Reading substitutions in a minibinder against a Flavobacteriales adenylate cyclase

A phenylalanine on a strand of the target, an adenylate cyclase from Flavobacteriales, meets side chains from two helices of a 94-residue minibinder. Around it lie hydrophobic strand residues, lysines, loops and a helix. All structures and binding outcomes here are computed, and none has been measured.

Target: MIEKERKFKVKSKKFISFSHKVINIKQGYLSKGNNLAIRIRISDKNAYLCIKGPTSKNGISRFEFEKKISLIEGSKLLKLCLPRIIFKKRYLIEYKKQLFEVDVFEGFLKGLVLAEIELNSESQKVYLPEWVGEEVTGVKSFYNSQLSKLTDSEVNDLISVY

Starting binder: SKEILDQLFKFQEQALQATLENVKEMSQEQAIALSILQFRFFKDMLKEYGFEGYLKEMKKNFEEYIKKLEKLGDVVSKESVEKIREKLDEIYDN

The two are predicted to dock like this:
Amino acid sequence: MIEKERKFKVKSKKFISFSHKVINIKQGYLSKGNNLAIRIRISDKNAYLCIKGPTSKNGISRFEFEKKISLIEGSKLLKLCLPRIIFKKRYLIEYKKQLFEVDVFEGFLKGLVLAEIELNSESQKVYLPEWVGEEVTGVKSFYNSQLSKLTDSEVNDLISVY
Amino acid sequence: SKEILDQLFKFQEQALQATLENVKEMSQEQAIALSILQFRFFKDMLKEYGFEGYLKEMKKNFEEYIKKLEKLGDVVSKESVEKIREKLDEIYDN
Repeated sequence: MIEKERKFKVKSKKFISFSHKVINIKQGYLSKGNNLAIRIRISDKNAYLCIKGPTSKNGISRFEFEKKISLIEGSKLLKLCLPRIIFKKRYLIEYKKQLFEVDVFEGFLKGLVLAEIELNSESQKVYLPEWVGEEVTGVKSFYNSQLSKLTDSEVNDLISVY
Repeated sequence: SKEILDQLFKFQEQALQATLENVKEMSQEQAIALSILQFRFFKDMLKEYGFEGYLKEMKKNFEEYIKKLEKLGDVVSKESVEKIREKLDEIYDN
């Protein structure tokens, strides 16, 4: 319902050796507005429809509604999504009883790596592994819906500041 | 809770408005699929959170959206609107 998360750049690939699971994700957007994102995601063999509202002032919280849908329906809807489709591998990493999700982007976003941690509360203390870099929580240019809009030149600019 | 119900209706309004604003850039198939998907999704959310009694109000909002689509007849074909309307009634009736 209310998703709470913090998002970070990643400064080394050391996270790969700590991962216990890797998920292949492809996703697209039927709507990419600043106030609402409508997303289709295929995570391995499961498909999801998600609708997300705007983030809170501190960038941590947002309302979301998600429904699992059939893979057949998800595949059809993905073909109707706005360009560009995001491809990424999501590495699941447990660190001090915290679950980090590290997305290694592929395709037109190749070179981008972002880490996320979902929180139980906005005030939750987060212990950061050594491979975590700058926090980008609430930075709209790092929202997946906004990443899907980038040209190749804009992607190169985004990645060059790592 | 009433917060969840209020948020569902707010999201429906925003999703339908976003569709109307972007429909010129959609194929007929995209407009049909997104329209049908939105009603089915919000119906399922009302049911999941125990607000089935509000489905009539939610359908009313979607019917107003269809009327706005009809006014965009050079963008969304009459056949596409009729397909959306037929599916709305089918989903509502279950």

Each trial modifies the reference, meaning the best design so far, and is compared with it.

Does L37N do anything to binding at all?

Prediction: Yes, it weakens it greatly. Binder L37, on helix 2, rests against target L49 and L77. With asparagine, the binder cannot be placed reliably, so its contacts are unknown. A polar amide probably suits this oily patch poorly.

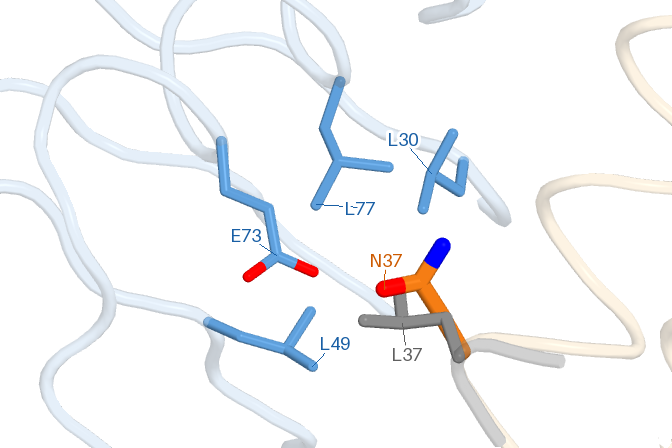
L37N, with the old side chain in gray, the new one in orange, and target L30, L49, E73 and L77 in blue. The close-ups each come from a single predicted structure, whose polar contacts are dashed; the description keeps to bonds found in a majority of the models.

In which direction, if any, does Q30K move binding?

Prediction: Sharply upward. On helix 2, glutamine only leans on target L80. Lysine keeps that contact and hydrogen-bonds to the backbones of target L30 and L80, plausibly anchoring the binder to both a loop and a helix. Q30K enters the reference.

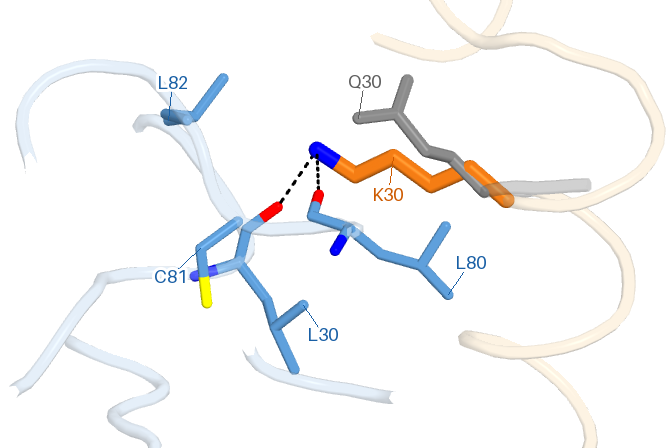
Q30K beside target L30, L80, C81 and L82.

Would you expect L8F + M45V to destabilise the complex?

Prediction: Yes, severely. Binder L8 on helix 1 and M45 on helix 2 both meet target F65. Phenylalanine keeps its contact, but the shorter valine has no steady partner, and binder I4 and Q7 also lose target F65. Poorer coverage of that ring may be the cause, though neither substitution is isolated.

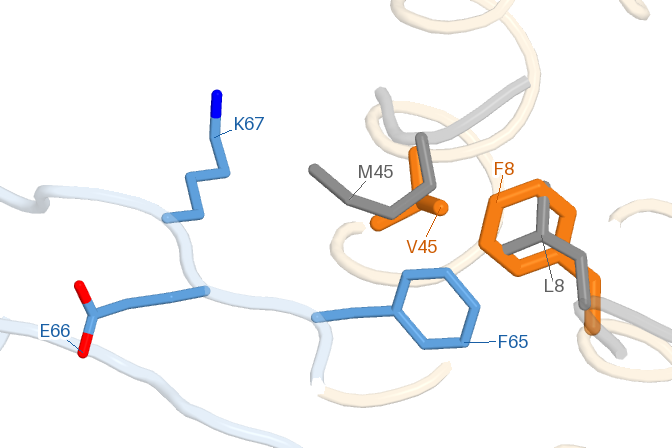
L8F + M45V near target F65, E66 and K67.

Where does A15M + Y49R belong: stronger binder, weaker binder or no change?

Prediction: Much weaker binder. Binder A15 on helix 1 grazes target L36 and I38, while Y49 on helix 2 lies against target M1 and F65. The variant has no dependable modelled arrangement, so crowding by methionine and the loss of an aromatic ring remain guesses.

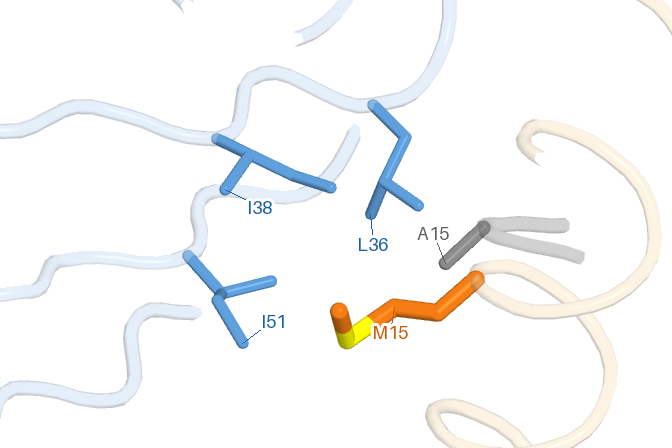
A15M near target L36, I38 and I51.

Claim: M45E binds better than the reference. Agree or disagree?

Prediction: Disagree; it binds far worse. Methionine sits against target F65, which glutamate only brushes. Elsewhere, binder I4 loses that ring and E25 loses its salt bridge to target K32. A carboxylate seems a poor replacement for a long nonpolar chain here.

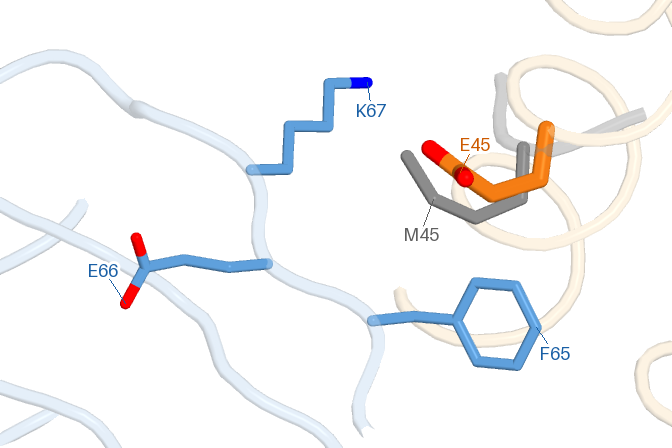
M45E beside target F65, E66 and K67.

Is A18Q + Q38L worth synthesizing for tighter binding?

Prediction: Yes, it likely binds better. On helix 1, A18 hardly reaches target K32. Glutamine hydrogen-bonds to target S31 and the backbones of K32 and L36, and nestles against K32 and G33. On helix 2, binder Q38 has no steady partner, and leucine lightly touches target I38 and I51. The loop bonds look more substantial, but this trial cannot divide the credit. Both substitutions join the reference.

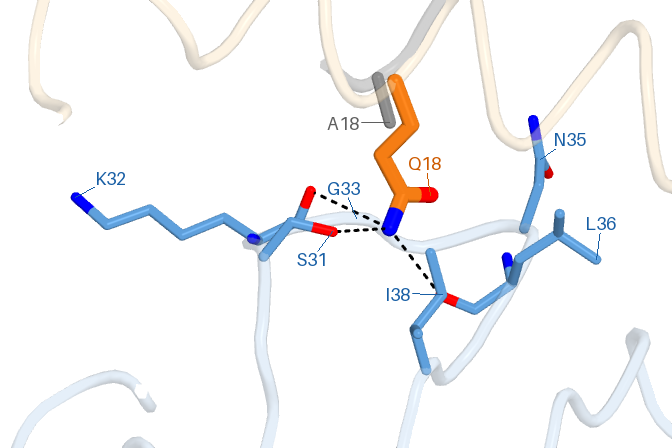
A18Q with target S31, K32, G33 and L36.

Does L8E + L38M affect binding at all?

Prediction: Yes, it weakens it. Glutamate still meets target F65, but brings a charge to the ring. Methionine gives up leucine's light contact with target I38 and I51. Either change could be responsible.

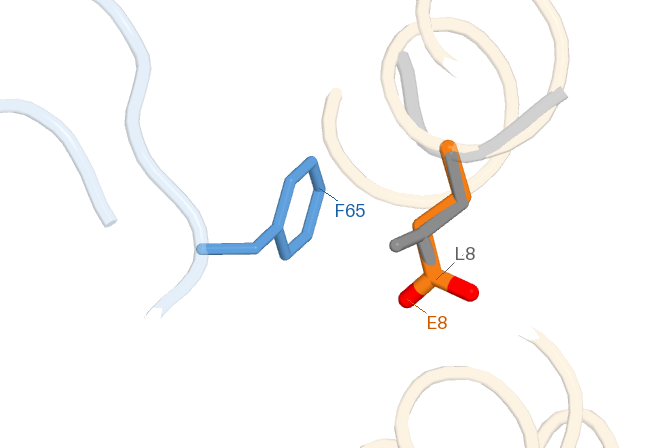
L8E beside target F65.

Which way, if any, does binding move with E25D?

Prediction: No clear change. Binder E25, on helix 1, forms a salt bridge with target K32, while the shorter aspartate makes no lasting contact. The bridge apparently adds little, as is common where water competes for charges. The reference keeps E25.

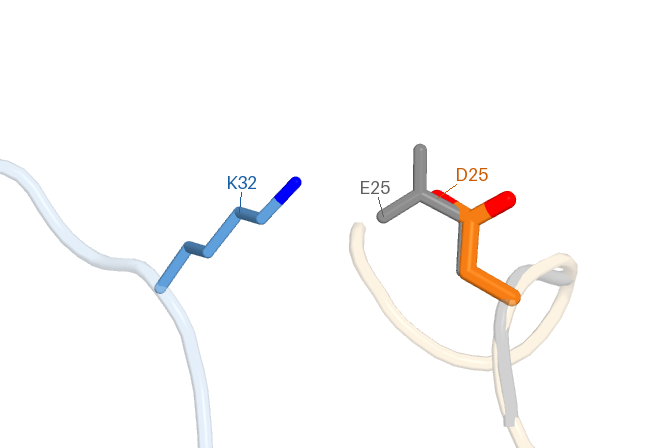
E25D near target K32.

Would you expect Q7D + L8I to destabilise the complex?

Prediction: Yes, greatly. On helix 1, Q7 spans target F63 and F65, but aspartate reaches only F63. Isoleucine loses leucine's hold on target F65, and binder F11 loses target I51 and K52. Binder E48 gains target F65, yet the shorter and differently branched pair seems to loosen helix 1.

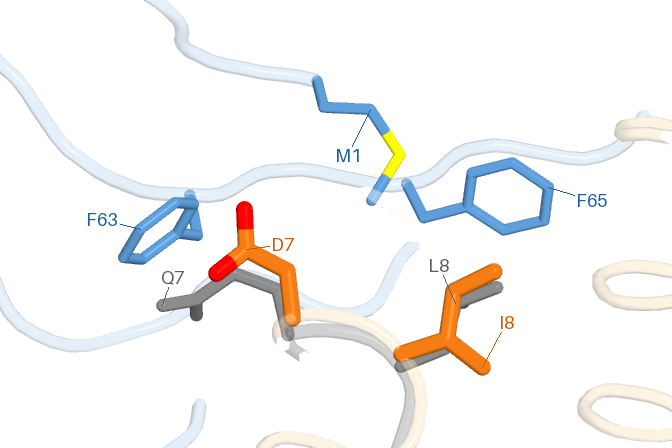
Q7D + L8I with target M1, F63 and F65.

Which bin fits R40D: stronger, weaker or no change?

Prediction: No appreciable change. Arginine on helix 2 pairs with target E73, whereas aspartate only skims target K67. This salt bridge also looks dispensable. The reference keeps R40.

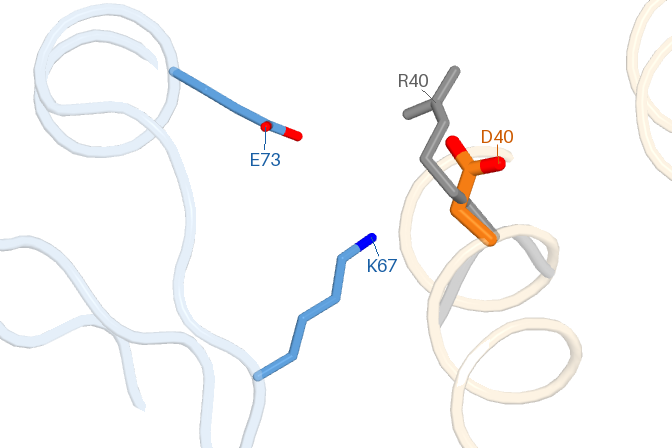
R40D near target K67 and E73.

Claim: Q7R + M26R improves on the reference. Agree or disagree?

Prediction: Disagree; it binds worse. Binder R7 retains target F63 and F65. In the binder's loop, R26 trades a faint contact with target S31 for a hydrogen bond to the backbone of target L30. However, binder Q18 and N22 lose their bonds to the backbone of target K32, which may outweigh the gain.

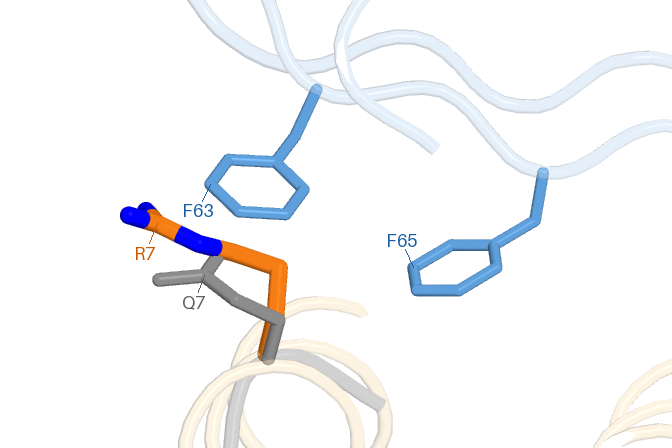
Q7R beside target F63 and F65.

Is Q7D + Q18A worth making for tighter binding?

Prediction: No, it probably binds far worse. Aspartate again keeps target F63 but loses F65, and alanine removes the hydrogen bonds to target S31, K32 and L36. Helix 1 loses contact in two places, with each one's share of the cost unresolved.

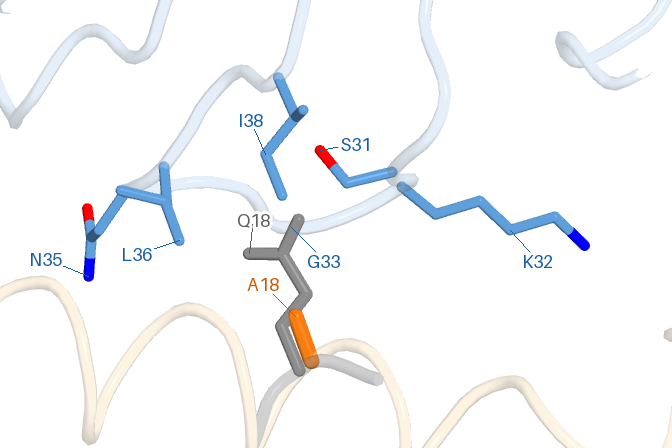
Q18A with target S31, K32, G33 and L36.

Does F41K do anything to binding?

Prediction: Yes, it weakens it drastically. From helix 2, F41 covers target L49, I51, F65, E66 and K67. Lysine still touches the first three, but puts its positive charge near target K67, and the binder shifts. Repulsion and the missing ring probably both contribute.

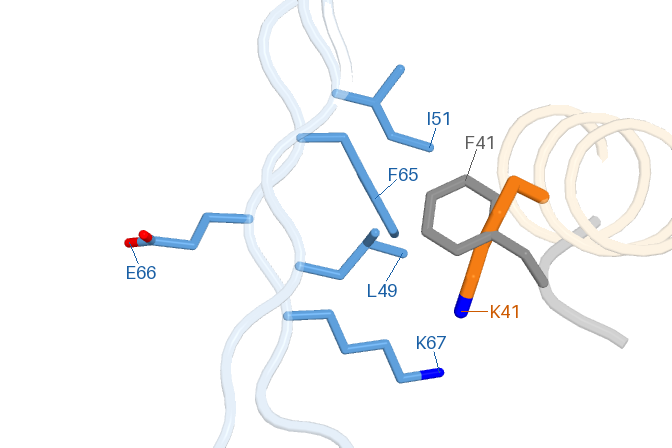
F41K among target L49, I51, F65, E66 and K67.

In which direction, if any, does F11Y + F41L take binding?

Prediction: Downward. On helix 1, F11 contacts target L36, I51, K52, G53, F63 and F65; tyrosine keeps only L36 and F63, perhaps because its hydroxyl fits poorly. Binder L41 retains target L49, I51 and F65 but misses E66 and K67. The two effects cannot be separated.

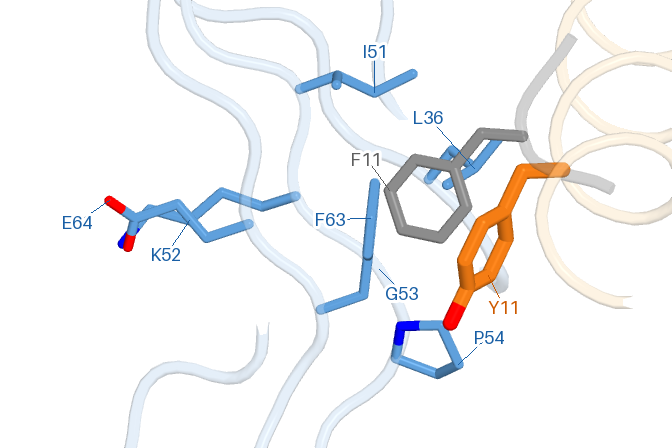
F11Y among target L36, I51, K52, G53 and F63.

Would you expect Q7E + L37A to destabilise the complex?

Prediction: No, stability stays about the same. Glutamate matches glutamine in length and keeps target F63 and F65. Alanine loses target L49 but retains L77. Set beside the earlier variants, this suggests that reach matters at binder position 7, and that position 37 tolerates shrinking better than polarity. The reference is unchanged.

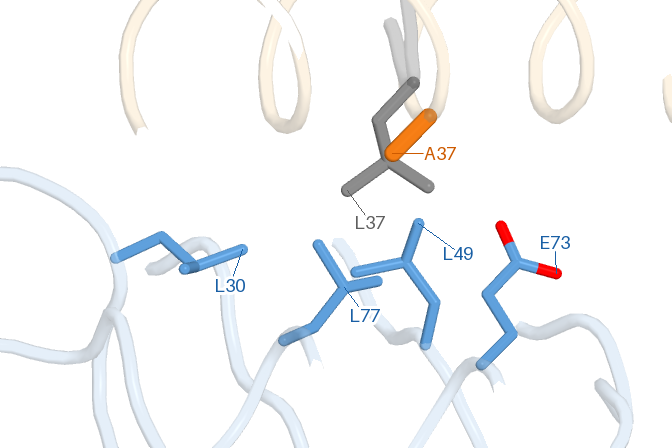
L37A near target L30, L49, E73 and L77.

How would you sort L34F + D44T: stronger, weaker or no change?

Prediction: Weaker binder. Both sit on helix 2. Phenylalanine keeps leucine's contact with target L30 and adds S31 and I38, while threonine replaces the salt bridge to target K67 with a hydrogen bond. Binder Q18 and E29 stop resting against target K32 and L80, respectively. Added bulk or lost charge pairing could explain the decline.

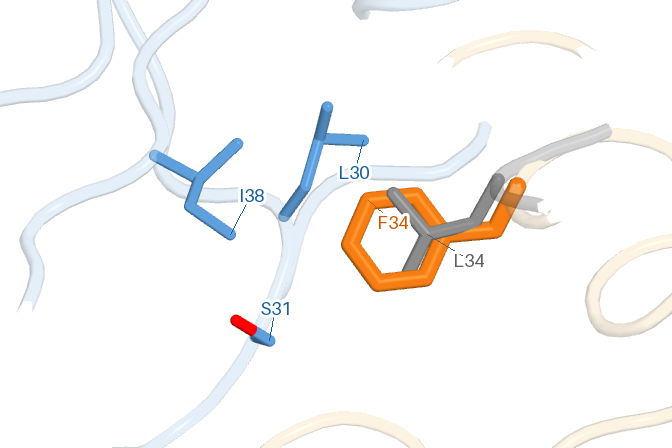
L34F beside target L30, S31 and I38.

The best design overall carries A18Q + Q30K + Q38L and is predicted to bind far better than the start, with a confidently modelled interface.

Final binder: SKEILDQLFKFQEQALQQTLENVKEMSQEKAIALSILLFRFFKDMLKEYGFEGYLKEMKKNFEEYIKKLEKLGDVVSKESVEKIREKLDEIYDN

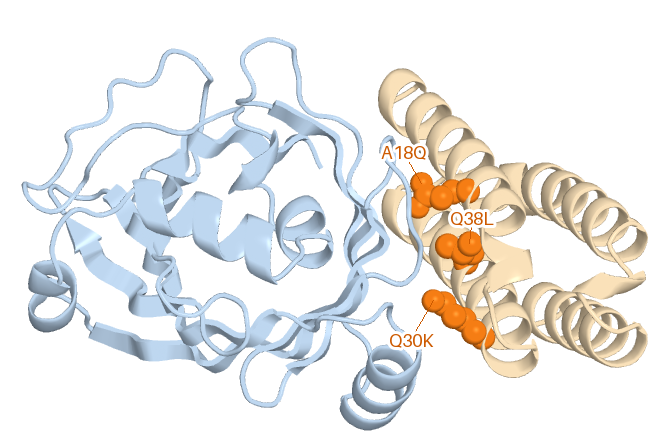
The final complex, with the target pale blue, the binder pale orange, and the side chains changed by A18Q + Q30K + Q38L as orange spheres.

The predictions favor a hydrophobic centre with hydrogen bonds at its edge. Binder F11 and F41 supply aromatic rings over the strands around target I51 and F65. Binder L8, M45 and Y49 surround target F65, helped by a side chain at position 7 long enough to reach it. At the edge, the favored design has binder K30 and Q18 bonding to target backbone, L38 near the strands, and L34 and D44 retained.

The salt bridges from binder positions 25 and 40 each appear optional, and position 37 seems to accept a small side chain if it is nonpolar. The predictions argue against lysine at 41, glutamate at 45, asparagine at 37, and combinations that uncover target F65 or undo the backbone bonds to target K32.